# Fitting a nanobody to a GntR-family regulator

The surface this nanobody covers, on a bacterial GntR-family transcriptional regulator, combines helices with neighbouring strands and loops.

Target sequence: MDFKDNRPIYLQIAALVCARIVEGEWQERIPSVRDLGSELGVNPNTCMRSYEYLTREDIIVIKRGIGYFVAEGAREKIVAMQRREFIEDTLPDIFAQMRSLGITIEELIKFYHVS

Starting nanobody: QVQLQESGGGLVQAGGSLRLSCAASGYNGSIPMMGWYRQAPGKEREFVAAITLFGLTEYADSVKGRFTISRDNAKNTVYLQMNSLKPEDTAVYYCAADVDGDGEFDYWGQGTQVTVSS

Predicted structure:
Amino acid sequence: MDFKDNRPIYLQIAALVCARIVEGEWQERIPSVRDLGSELGVNPNTCMRSYEYLTREDIIVIKRGIGYFVAEGAREKIVAMQRREFIEDTLPDIFAQMRSLGITIEELIKFYHVS
Amino acid sequence: QVQLQESGGGLVQAGGSLRLSCAASGYNGSIPMMGWYRQAPGKEREFVAAITLFGLTEYADSVKGRFTISRDNAKNTVYLQMNSLKPEDTAVYYCAADVDGDGEFDYWGQGTQVTVSS
């Protein structure tokens, strides 16, 4: 298990689906619950839970008789959600660690420019 | 492989109620989505309702507020409670199952007749 990823498995799968959409691997149609479960080695019901979460968030849509598809505007919505999570959740933890370790903002700026 | 058996059809007066059941067999595990379609004589088969494994439901506009879909995941059984029935609800009702979780209904029951008299 990734130390920094304490989320339920179905949310981890949802994040993976979002990453594949943003990266362009899935532009329109996405895999069936069974196919994704087989690929990831997880129970298909957990993948179904992920798909229902993403459907409620308007990231994907089900088209009856056809399959699951990337929703209109999903890439922009995913990026906006990830940006908000980074600023609101990730940065405060980083800043708390920097204060604990004595790392200054000036040092952080230097590291950012080296990368 | 997957077999769907409908039950609960019959004759009922307008304004009455009826409950359909559909049991799935030949599948290990819980079916991702189950639903109901209907076909009146001379008409195309049309969507009625669907329910996913975790309870997300969808209804045709013509039945919203009158029909309720539910399921028992342990039995792989789906139910359709039909209230305030109208003569235009008369049709053969078909159970459908999407076992791959891809939004396609791959398995269909034989159908059960529902007749609503005026």

Every structure and outcome here comes from computation, not from measured binding. Numbering runs sequentially along each chain, without an antibody scheme. Mutations are always in the binder, and each candidate is compared with the parent sequence, the best design so far.

## Across the three CDR loops

The starting design has no reliable modelled pose, so its contacts are unknown. Does Y27→H + G55→L + G103→Y, one mutation per CDR, push predicted affinity up or down?

Result: Down. The pose stays uncertain, and no single mutation can be blamed.

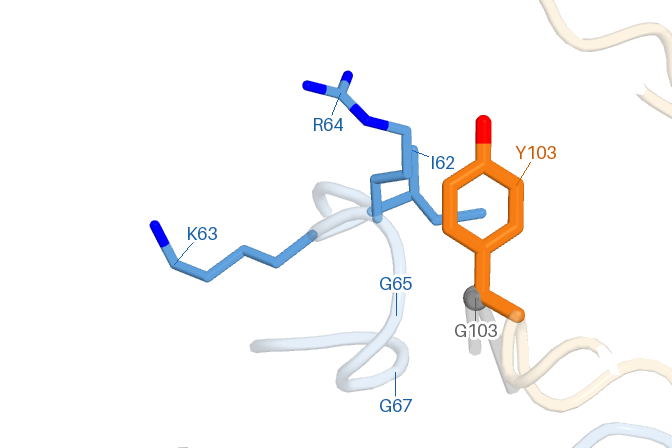
G103→Y near target I62, R64 and G65, with old side chains gray, new ones orange and target residues blue. These views use one predicted model apiece and draw its polar contacts as dashes; the text follows the consensus of the predictions, so the two can differ.

Does F54→L + L56→Y + G101→S, in CDR2 and CDR3, make a better or worse predicted binder?

Result: A worse one. No dependable pose emerges to explain why.

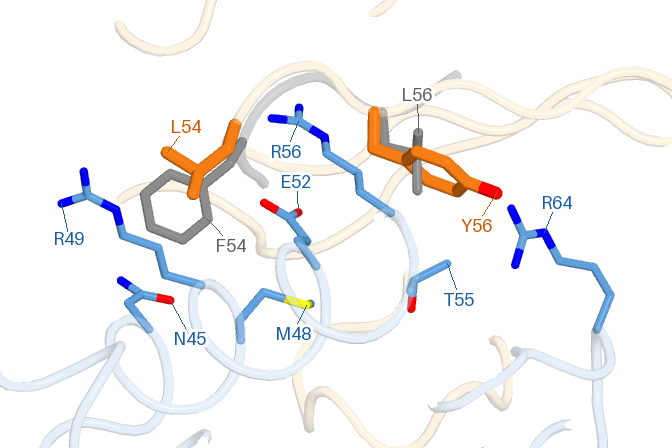
F54→L + L56→Y near target M48, R49, E52 and T55.

Would M33→E, adding a charge to CDR1, be expected to bind more weakly or more strongly?

Result: Probably neither. The binder's placement remains unresolved.

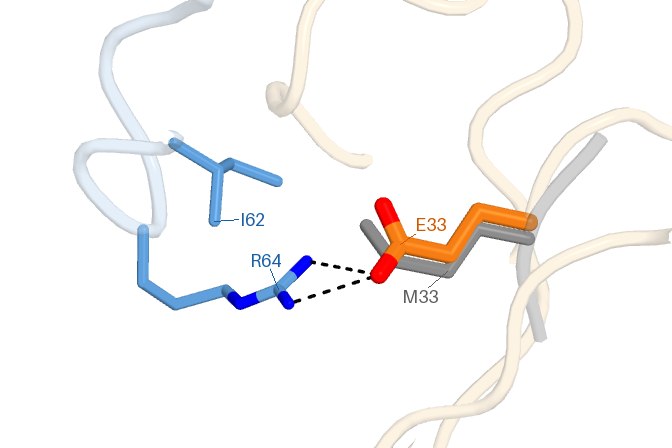
M33→E near target I62 and R64.

How does G55→I in CDR2 alter predicted recognition of the target?

Result: It worsens. There are no trustworthy contacts to consult, but a branched side chain may restrict a turn that glycine allows.

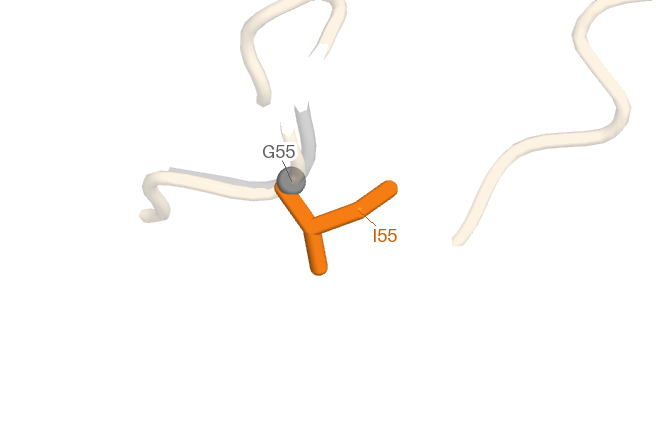
G55→I, with no target residue close enough to draw.

## CDR3

Where does D102→G, removing an acidic side chain, land relative to the parent sequence in predicted binding?

Result: Above it, and it becomes the parent sequence. A credible pose appears, with G102 grazing target R29, S32, V33 and I66 through Y68. Such light contacts explain little; added flexibility may help this version of the loop settle.

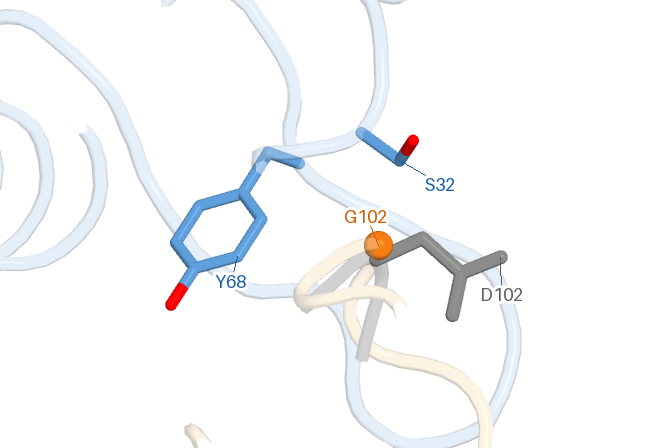
D102→G near target S32 and Y68.

Binder D100 now packs against and salt-bridges target R34. Its backbone hydrogen-bonds to those of target V33 and R34, and binder G101 pairs likewise with V33. How does D100→S + G101→N + G102→D stack up on predicted binding?

Result: Far behind, and the pose is lost. Removing the charge or disturbing the backbone pairing could contribute, but the effects cannot be separated.

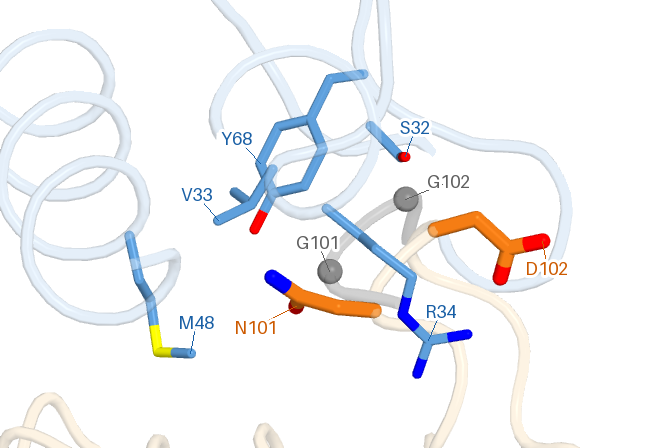
G101→N + G102→D near target S32, V33, R34 and Y68.

Binder G101 holds target V33 through its backbone. Does G101→F alone push predicted affinity up or down?

Result: Sharply down, with no reliable pose. Such a close backbone approach probably leaves little room for a side chain, consistent with the earlier candidates carrying serine or asparagine here.

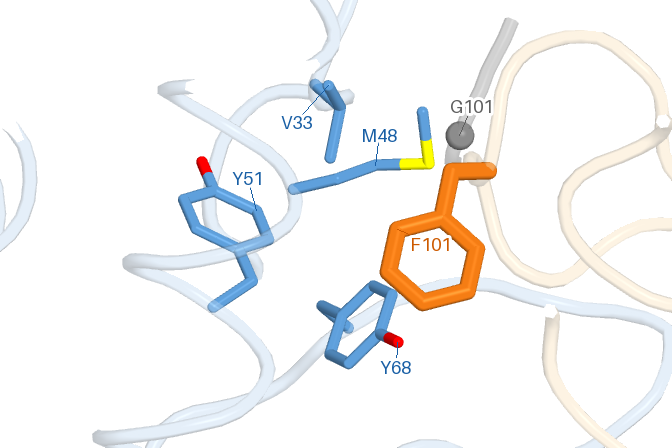
G101→F near target V33, M48, Y51 and Y68.

## CDR1 and CDR2 along the helices

Binder L56 rests against target T55. Does L56→R make a better or worse predicted binder?

Result: A much worse one, without a settled pose. Leucine's size and nonpolar surface may suit this spot, while arginine could also be repelled by target R56.

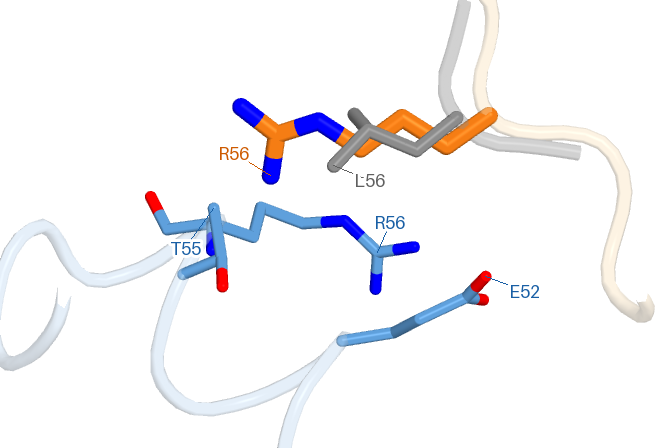
L56→R near target E52, T55 and R56.

Binder S30 only brushes target N45. Would S30→P be expected to bind more weakly or more strongly?

Result: More weakly, most likely, and the pose becomes uncertain. Proline removes a hydroxyl and a backbone hydrogen-bond donor, and may bend CDR1 unfavorably.

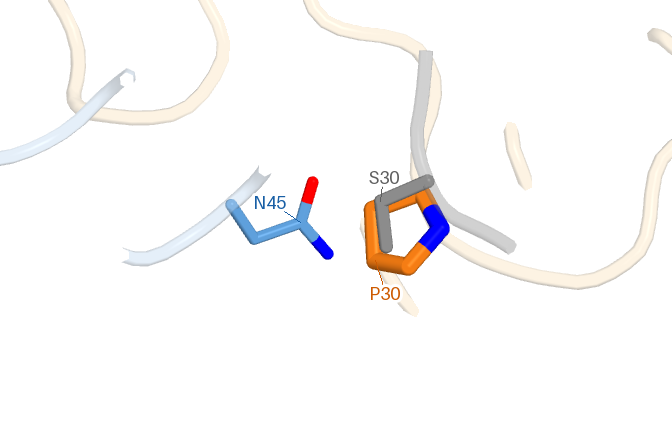
S30→P near target N45.

Binder F54 packs against target M48, R49 and E52, and its backbone hydrogen-bonds to E52. Binder L56 touches target T55, and G101 pairs with V33. How does F54→G + L56→G + G101→D alter predicted recognition?

Result: It worsens greatly, leaving no credible pose. Two packing side chains disappear while a glycine gains a charge; any of these could matter.

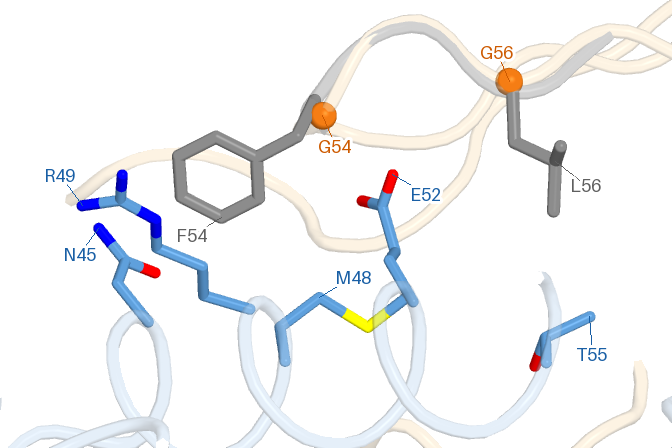
F54→G + L56→G laid onto the parent sequence's pose, near target M48, R49, E52 and T55.

Binder P32 packs only against target M48. Where does P32→F land in predicted binding?

Result: Above the parent sequence, which it replaces. F32 reaches target V33, R34, P44, N45 and M48, so the ring plausibly fills a largely nonpolar space. Binder S30 gains a hydrogen bond to target N45, while D100 stops packing against R34.

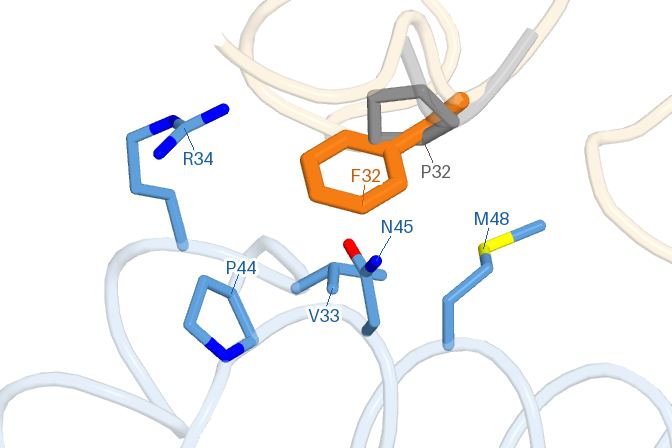
P32→F near target V33, R34, P44, N45 and M48.

## Around the target's arginines

The backbone of binder V99 hydrogen-bonds to target R34. How does V99→T stack up on predicted binding?

Result: Ahead, so it is carried forward. T99, similar in shape but more polar, keeps that bond. Binder D100 gains a hydrogen bond to target S32, yet loses its R34 salt bridge and approaches the like-charged D35. Binder F32 also leaves target N45. These mixed changes do not explain the gain.

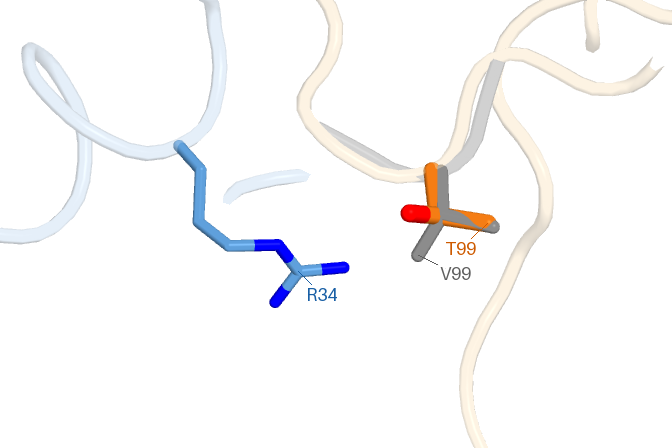
V99→T near target R34.

Binder M33 packs against target I62. In this parent sequence, does M33→E push predicted affinity up or down?

Result: Neither, it seems, and it is not kept. E33 trades that packing for a salt bridge with target R64, perhaps an even exchange.

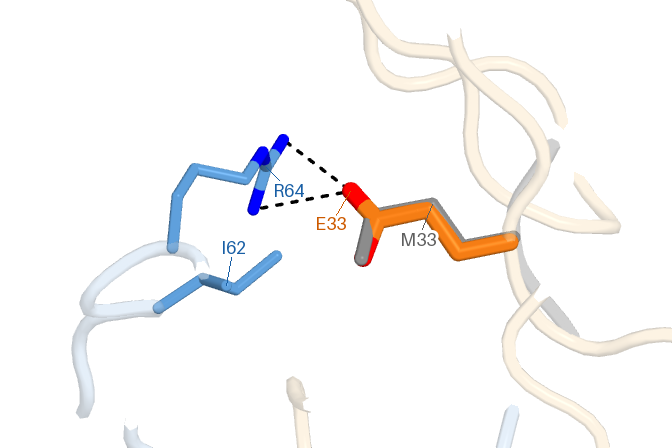
M33→E near target I62 and R64.

Binder G102 skims target S32, V33 and I66 through Y68. Does G102→D make a better or worse predicted binder?

Result: Neither; it stays comparable, and the parent sequence stands. D102 packs against target S32 and bonds to G67, backbone to backbone. Binder F54 gains a backbone bond to target R56 and F105 meets R64, while D100 leaves S32 and D35. Glycine's earlier advantage apparently depends on the surrounding sequence.

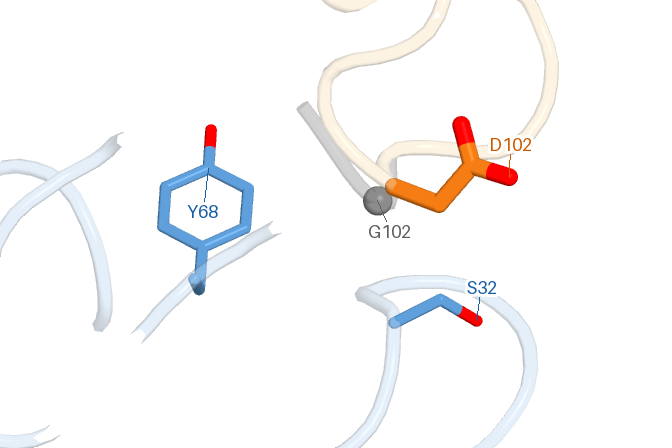
G102→D near target S32 and Y68.

## The nonpolar patch around target M48

Binder F32 touches target V33, R34, P44 and M48. Would F32→P be expected to bind more weakly or more strongly?

Result: Far more weakly, most likely. Proline reaches only M48. Despite small gains elsewhere, binder S30 loses its bond to target N45, and binder T52 and L53 lose contacts with E52. The ring may therefore help seat both CDR1 and CDR2.

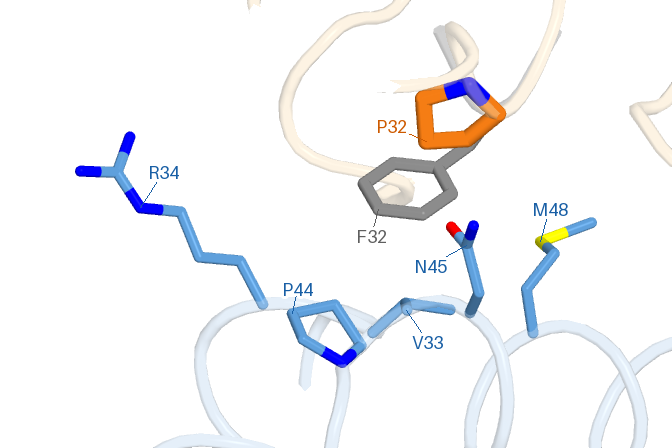
F32→P near target V33, R34, P44, N45 and M48.

Besides that F32 packing, binder G55 lightly touches target E52 and R56, and G102 skims the area around S32. How does F32→E + G55→H + G102→Y alter predicted recognition?

Result: It worsens greatly, and no reliable pose remains. A charge on the nonpolar patch is a plausible cause, but so is replacing either glycine with a ring.

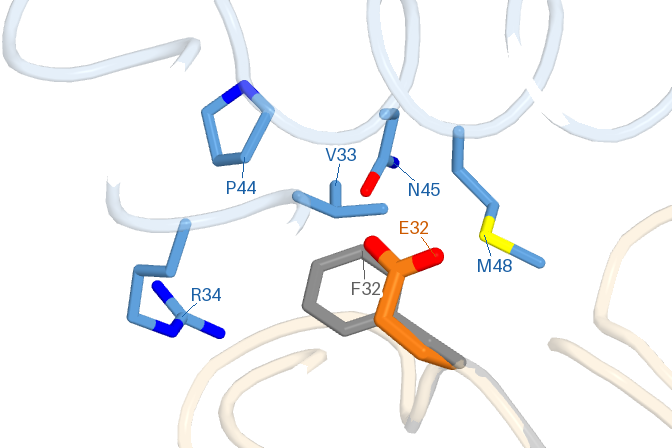
F32→E laid onto the parent sequence's pose, near target V33, P44 and M48.

## The target's R64 loop

Binder E58 packs against and salt-bridges target R64. Where does E58→D land in predicted binding?

Result: On par, so E58 stays. The shorter acid loses the packing but keeps the bridge, and binder F54 gains a backbone bond to target R56. Charge may matter more than length here.

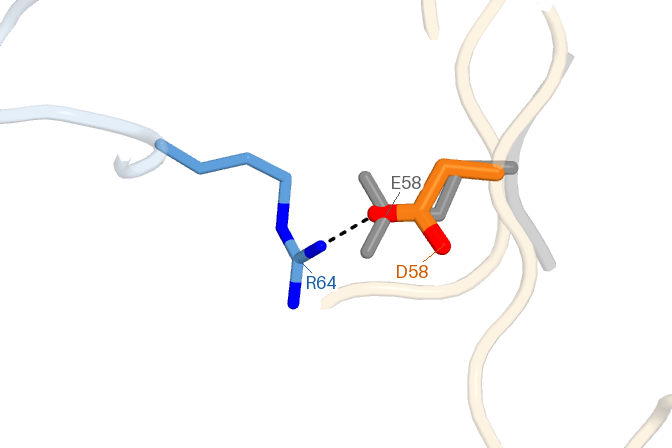
E58→D near target R64.

Binder M33 touches target I62, G102 skims S32 and its surroundings, and E104 packs against G65 and I66. How does M33→E + G102→D + E104→L stack up on predicted binding?

Result: Ahead, and all three are kept. Binder E33 salt-bridges target R64, D102 packs against S32, and L104 retains G65 and I66. Binder D100 regains its R34 bridge while leaving S32 and D35, F105 meets R64, and L56 loses its packing against R56. Leucine may suit the nonpolar I66, and the other two mutations were neutral alone. Still, E104→L is never tested separately, so the gain belongs to the combination.

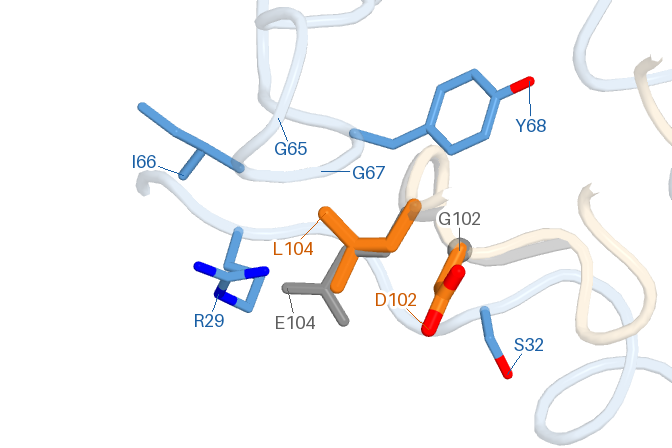
E104→L + G102→D near target S32, G65, I66 and Y68.

## What this target wants from a binder

The best design overall carries P32→F + M33→E + V99→T + E104→L, with position 102 back at its original aspartate. Its predicted binding is far better than that of the start, though the modelled interface is only moderately confident.

Final nanobody: QVQLQESGGGLVQAGGSLRLSCAASGYNGSIFEMGWYRQAPGKEREFVAAITLFGLTEYADSVKGRFTISRDNAKNTVYLQMNSLKPEDTAVYYCAADTDGDGLFDYWGQGTQVTVSS

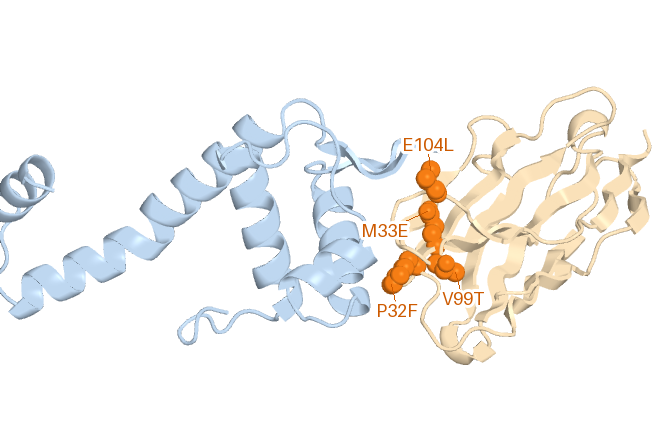
The final complex, with the target pale blue, the binder pale orange and side chains that differ from the start as orange spheres.

The predictions most clearly favor a large nonpolar side chain, phenylalanine, at binder position 32, against target V33, P44 and M48. They also favor keeping CDR2 intact: binder F54 and L56 pack along the helix, while positions 52 through 56 hydrogen-bond to target E52.

In CDR3, they favor T99 and G101, whose backbones join that of D100 in holding target V33 and R34. Acids at binder positions 100, 33 and 58 complement target R34 and R64, although E33 brings no gain alone and either acid serves at 58. Binder F47 and F105 also pack against target R64, and L104 is supported only in combination.

The substitutions to avoid, by these predictions, are bulk at binder G55 or G101, arginine at 56, and proline at 30 or 32.